Researcher: The target is an MGMT family protein from Corynebacterium pygosceleis.

Target sequence: MRRLRRASASIPEGMWASYGDVGAAIGTGARAVGTMLATGAGFTGAHRILRADGTVSEGFRWADDGDDRDPRSLLVAEGVVFTGAGRAARICRMEVDELRALISAPSPPG

Starting minibinder: DDDDDDDDDFEDIDDLEEDLKEFDDIESLIRFGAKQLKELELILIRLLRRMKFYAEAGNDDLYDKMKSKFKRAVQMKKNFEEEFEERLEEFENR

Structure prediction before any mutation:
Amino acid sequence: MRRLRRASASIPEGMWASYGDVGAAIGTGARAVGTMLATGAGFTGAHRILRADGTVSEGFRWADDGDDRDPRSLLVAEGVVFTGAGRAARICRMEVDELRALISAPSPPG
Amino acid sequence: DDDDDDDDDFEDIDDLEEDLKEFDDIESLIRFGAKQLKELELILIRLLRRMKFYAEAGNDDLYDKMKSKFKRAVQMKKNFEEEFEERLEEFENR
Repeated sequence: MRRLRRASASIPEGMWASYGDVGAAIGTGARAVGTMLATGAGFTGAHRILRADGTVSEGFRWADDGDDRDPRSLLVAEGVVFTGAGRAARICRMEVDELRALISAPSPPG
Repeated sequence: DDDDDDDDDFEDIDDLEEDLKEFDDIESLIRFGAKQLKELELILIRLLRRMKFYAEAGNDDLYDKMKSKFKRAVQMKKNFEEEFEERLEEFENR
């Protein structure tokens, strides 16, 4: 849980990462990341963790039940580019090695 | 372990230039083109920040990756600007 909180917080505005990218960075799989996000709390930047195809997971929900913000609208406002197919652009996707470096670095990353 | 040498990071947004051709009114064209140029500029600014961060951290591998992306993004923005200007001229000459 603590590694996942660090990973989600390390994804800057205008960037995204897949569940698999986050999993690789913290030493687990994509499904475990999804389960931890669904059962835990305190994940700043959780809306920046997407399916590998650049879409918001259908199971995505905010930790606060009263929060009904649209994660895609937030990503657009933060500067994530979306393609004509409606998917978050790969140039806005974190490298796994970047996530590893940022999780190990003093916060914030720059 | 194969780093992706292809332009896969940019392949999904190469269609932005073709999207410029789908507008039939100048106001929609201007809104789309201006929005996309702003987004490309933000990508470039972020890549420069990421390059600086990894240079200061001594992370040559990530610095080189970000520099490669930066060079590709500069060329993409230039190509988009040229198409956007051409499309604007087409409307002005109607």

All structures and binding effects discussed here are computed, not measured.

What does D15E+E39N do?

Modeller: It is predicted to boost binding. On the binder's first helix, Asp15 has no steady contact, whereas the longer Glu15 reaches target Thr83 and forms a salt bridge with Arg90. On the second helix, Asn39 trades glutamate's packing against target Val81 for hydrogen bonds to the backbone of Val76 and Val80. Either mutation could be responsible, and both are kept.

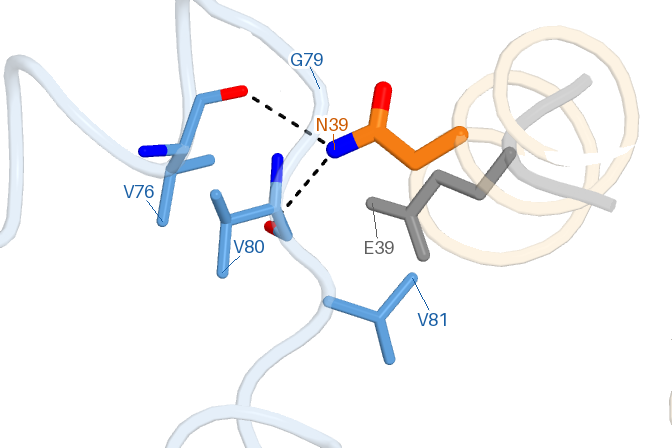
E39N beside target Val76, Gly79, Val80 and Val81, with the old side chain gray, the new one orange and the target blue. These views use one predicted model apiece and draw its polar contacts as dashes; the description keeps to bonds found in a majority of the models.

Researcher: What about K69D, on the third helix?

Modeller: Predicted affinity is far lower. Lys69 forms a salt bridge with target Glu95, while Asp69 keeps only the contact with Ile91, and the binder shifts position. Placing a negative charge near that glutamate is the likely cause.

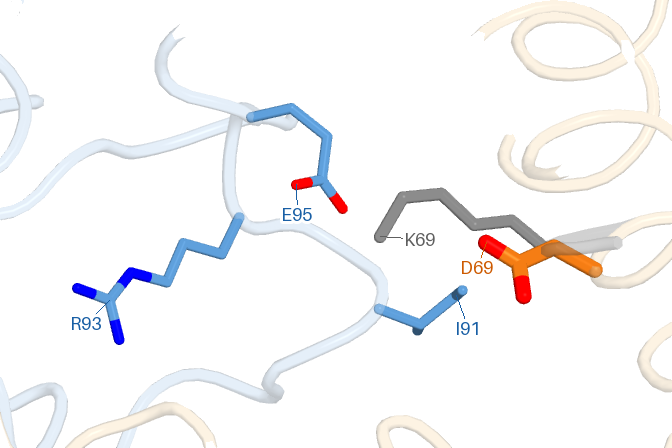
K69D with target Ile91, Arg93 and Glu95.

Researcher: And I43Q+L62D?

Modeller: This mutant is expected to be a much weaker binder. Ile43 rests against target Val81, Ile91 and Cys92, and Leu62 against Asp97 and Glu98. The mutant cannot be placed reliably, so its contacts are unknown. Aspartate beside acidic residues is a plausible problem, but the mutations aren't separated.

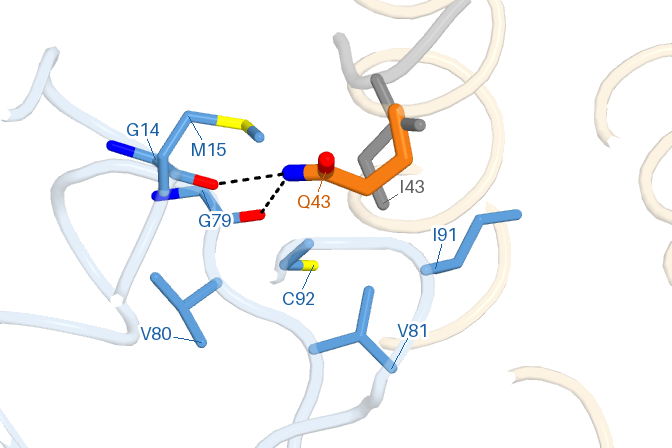
I43Q with target residues including Val81, Ile91 and Cys92.

Researcher: How does F53Y fare?

Modeller: It comes out ahead in the prediction and is carried forward. Both rings, toward the end of the second helix, lie against target Pro109. The added hydroxyl has no evident partner, so the local contacts don't explain the gain.

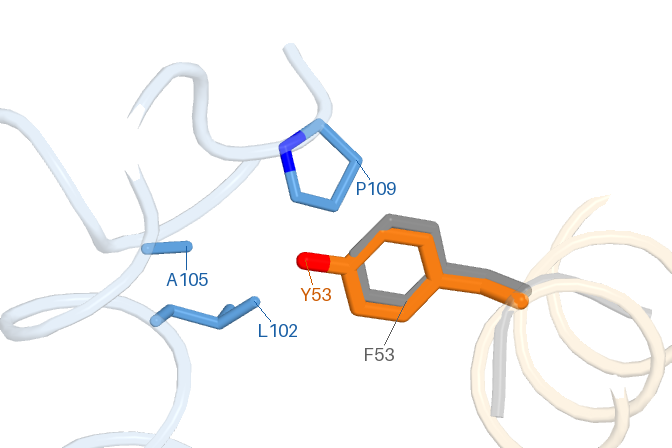
F53Y near target Leu102, Ala105 and Pro109.

Researcher: What happens with I43T?

Modeller: The predicted effect is positive, making this the best design so far. Threonine keeps the contact with target Ile91 but gives up Val81 and Cys92, while binder Asp12 gains a salt bridge to target Arg87. A smaller branched side chain may let the helices settle more favorably.

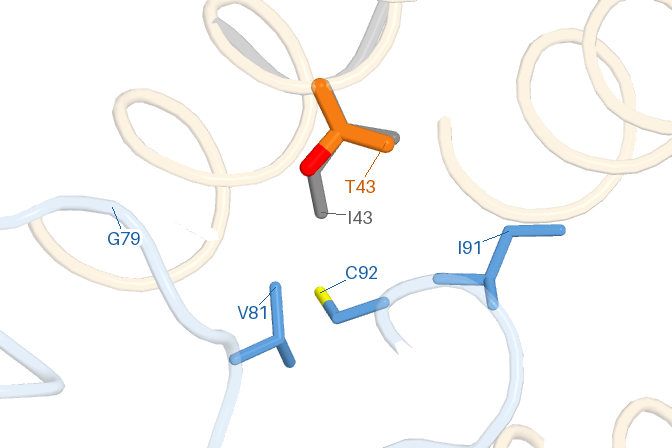
I43T with target Gly79, Val81, Ile91 and Cys92.

Researcher: And N39Q+R49Q?

Modeller: Predicted affinity is lower. Gln39 retains the backbone hydrogen bonds to target Val76 and Val80, but its packing moves from Val80 to Val81, and binder Lys35 loses touch with Val76. Position 49 has no steady contact either way. The longer amide may fit less well, though removing arginine's charge could also matter.

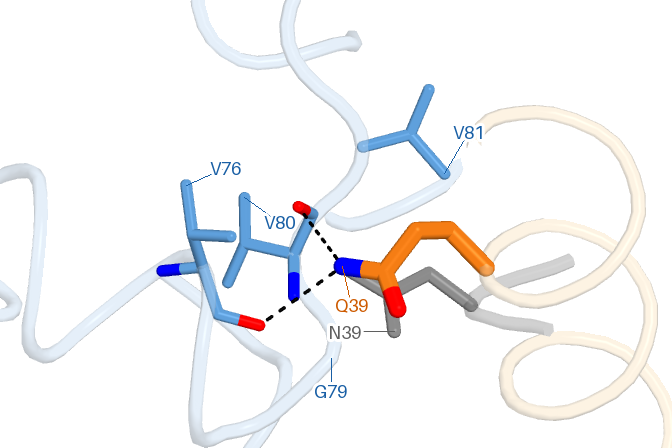
N39Q beside target Val76, Gly79, Val80 and Val81.

Researcher: What does D5N+S28D do?

Modeller: Predicted binding is essentially unchanged. Neither binder position touches the target consistently, before or after, and the mutations are not kept.

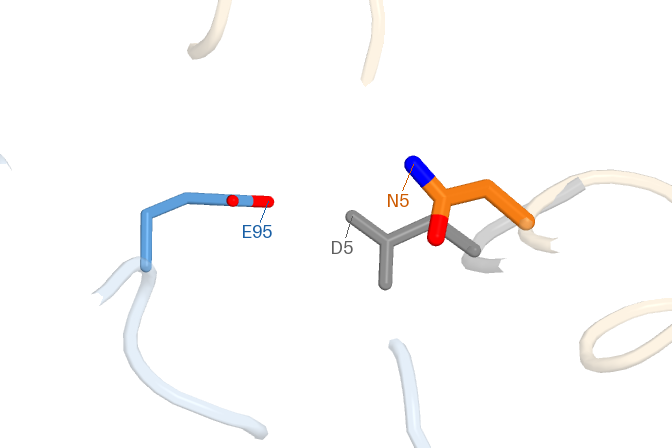
D5N with target Glu95.

Researcher: How about L16M+Q36E?

Modeller: That pair is predicted to diminish binding. Leu16 covers target Val81 and Thr83, while methionine meets only Val81. Gln36 hydrogen-bonds to the backbone of target Phe82, which Glu36 merely grazes. Glutamate lacks the amide's hydrogen-bond donor, which may matter, but either mutation could account for the drop.

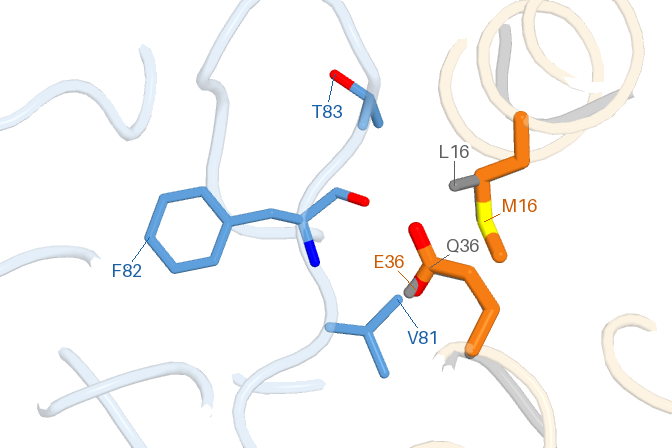
L16M+Q36E with target Val81, Phe82 and Thr83.

Researcher: And D8W+D9Q+N39Y?

Modeller: It comes out far behind in the prediction. Trp8 leans on target Arg90 and Ile91 but gives up aspartate's salt bridge to Arg90. Position 9 goes from marginal contact to nothing steady. Tyr39 keeps the hydrogen bond to target Val76 and loses the one to Val80. The bulky rings may fit poorly, though no single mutation can be blamed.

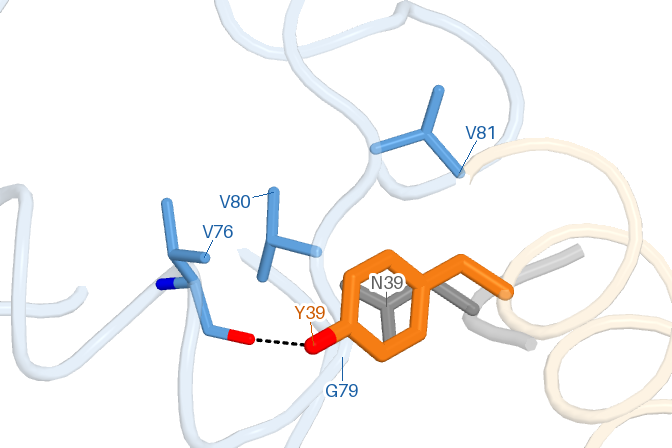
N39Y beside target Val76, Gly79, Val80 and Val81.

Researcher: What does Q36N do by itself?

Modeller: The predicted effect is neutral, so Gln36 stays. The shorter asparagine only brushes target Val81 and Phe82, losing the hydrogen bond to the Phe82 backbone. That bond seems dispensable here.

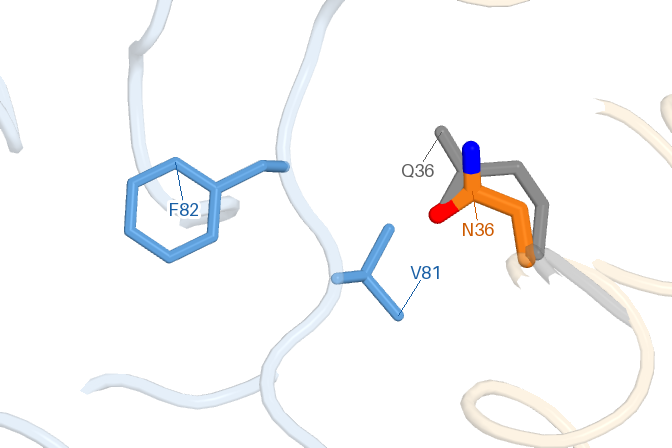
Q36N with target Val81 and Phe82.

Researcher: What about Y53Q+K69Y?

Modeller: This is expected to be a weaker binder. Gln53 loses the ring's contact with target Pro108 and Pro109. Tyr69 touches target Ile91 and hydrogen-bonds to Glu95, but lacks lysine's salt bridge and its bond to the Arg93 backbone. Either loss could contribute.

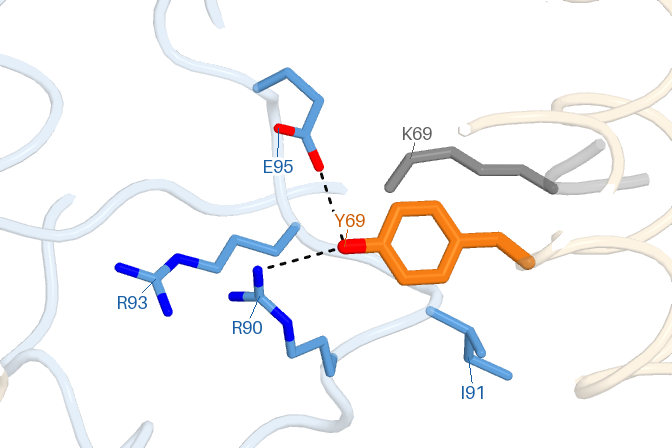
K69Y with target Arg90, Ile91, Arg93 and Glu95.

Researcher: And D8A+Q36N+N79I?

Modeller: Predicted affinity is higher, and all three are carried forward. Ala8 gives up the salt bridge to target Arg90 but still rests against it and hydrogen-bonds through its own backbone. Binder Glu11 and Asp12 now pair with that arginine. Asn36 bonds to the target Phe82 backbone, as glutamine does, and position 79, on the third helix, has no steady contact either way. Since Q36N alone is neutral, the gain probably needs one or both of the others.

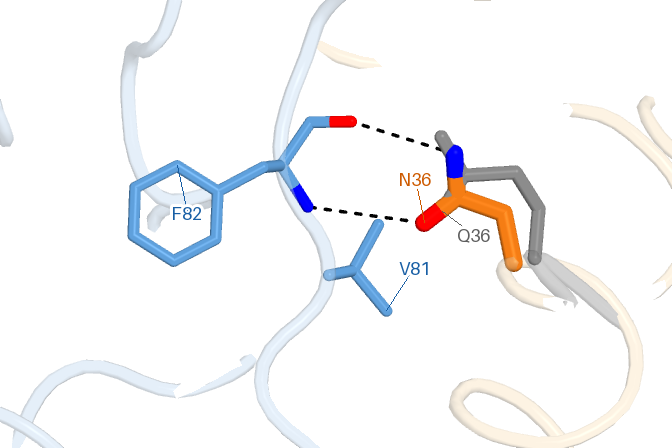
Q36N with target Val81 and Phe82.

Researcher: How does A8L+T43G+D61S compare?

Modeller: The predicted effect is negative. Leu8 still touches target Arg90, but the backbone hydrogen bond goes, as do the salt bridges from binder Glu11 and Asp12. Gly43 loses threonine's contact with target Ile91, and glycine tends to destabilize helices. Position 61 stays out of steady contact. Both affected sites are plausible causes.

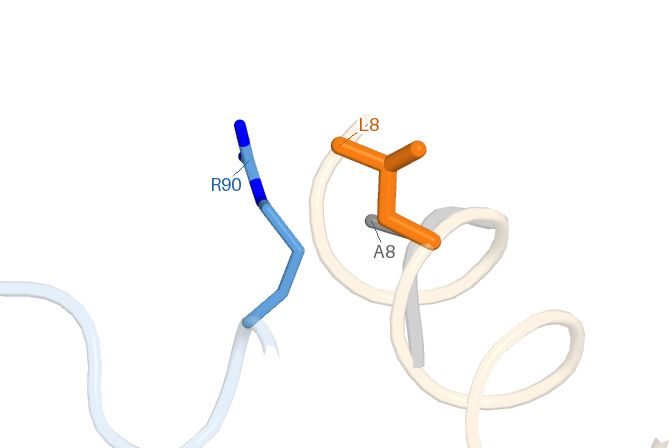
A8L beside target Arg90.

Researcher: And I26L+F91L?

Modeller: It comes out level with the best design so far in the prediction and is not retained. Both swaps stay hydrophobic, at binder positions with no lasting target contact.

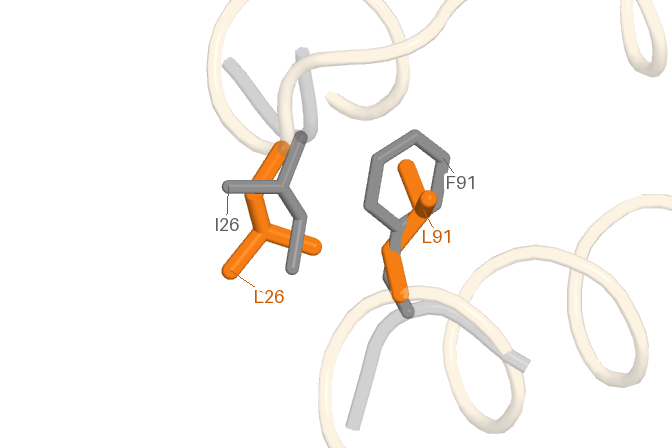
I26L+F91L, with no target residue near enough to be drawn.

Researcher: What does R46G+K69R do?

Modeller: Predicted affinity is about the same, so neither is adopted. Gly46 loses arginine's hydrogen bond to the target Glu78 backbone. Arg69 preserves the salt bridge with target Glu95 and extends backbone hydrogen bonding from Arg93 to Arg90 and Ile91. A loss and a gain may cancel, or both may be minor.

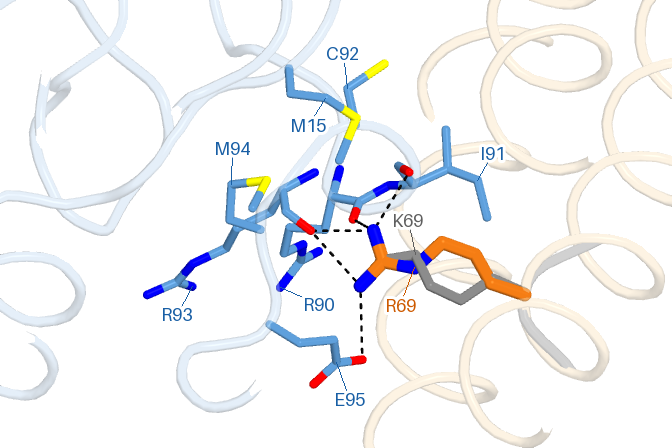
K69R with target residues including Arg90, Ile91, Arg93 and Glu95.

Researcher: And Y53M+A73K?

Modeller: It is predicted to diminish binding sharply. Met53 touches target Leu102 instead of Pro109. On the third helix, Lys73 meets target Ile91 as alanine does, but brings a long, charged side chain to that hydrophobic spot. Binder Asn36 also loses its bond to target Phe82. The missing ring, crowding or both could be responsible.

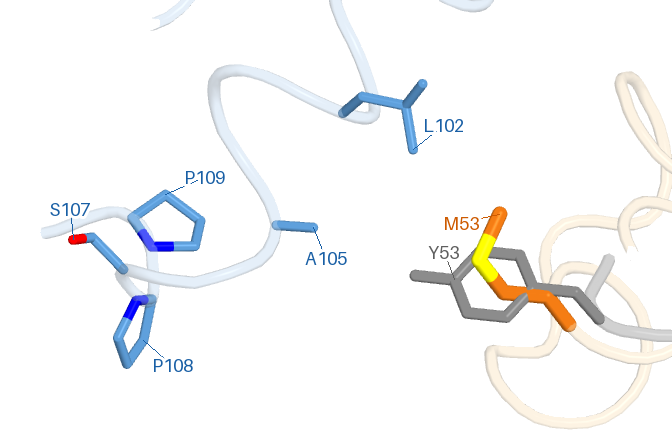
Y53M with target residues including Leu102, Pro108 and Pro109.

Researcher: Which design is best overall?

Modeller: The one carrying D8A+D15E+Q36N+E39N+I43T+F53Y+N79I. It is expected to be a much stronger binder than the starting design, and its interface is predicted with confidence.

Final sequence: DDDDDDDADFEDIDELEEDLKEFDDIESLIRFGAKNLKNLELTLIRLLRRMKYYAEAGNDDLYDKMKSKFKRAVQMKKIFEEEFEERLEEFENR

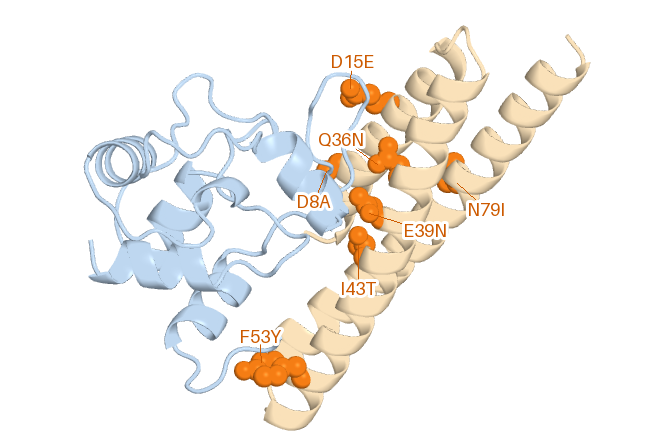
The final complex, with the target pale blue, the binder pale orange and the side chains that differ from the start as orange spheres.

Researcher: So what does this target want from a binder?

Modeller: The predictions favor charges that complement each patch. Binder Glu11, Asp12 and Glu15 face target Arg90 and Arg87, with a small alanine nearby at position 8. Binder Arg50, Lys65 and Lys69 pair with target Glu98, Asp97 and Glu95, respectively, and arginine may also serve at 69.

Between those patches, they favor a short amide at binder position 39 for the backbone of target Val76 and Val80, and leucines at 16 and 40 against Val81. Target Ile91 is met by binder Thr43, Ala73 and Met76, with threonine preferred over isoleucine at 43. At position 53, tyrosine does best against target Pro109.

The clearest thing to avoid is an acid at binder position 69. Less certain, because these mutations come in combinations, are the cautions against larger side chains at 8, 39 and 73, acids at 36 and 62, glutamine or glycine at 43, and losing the ring at 53.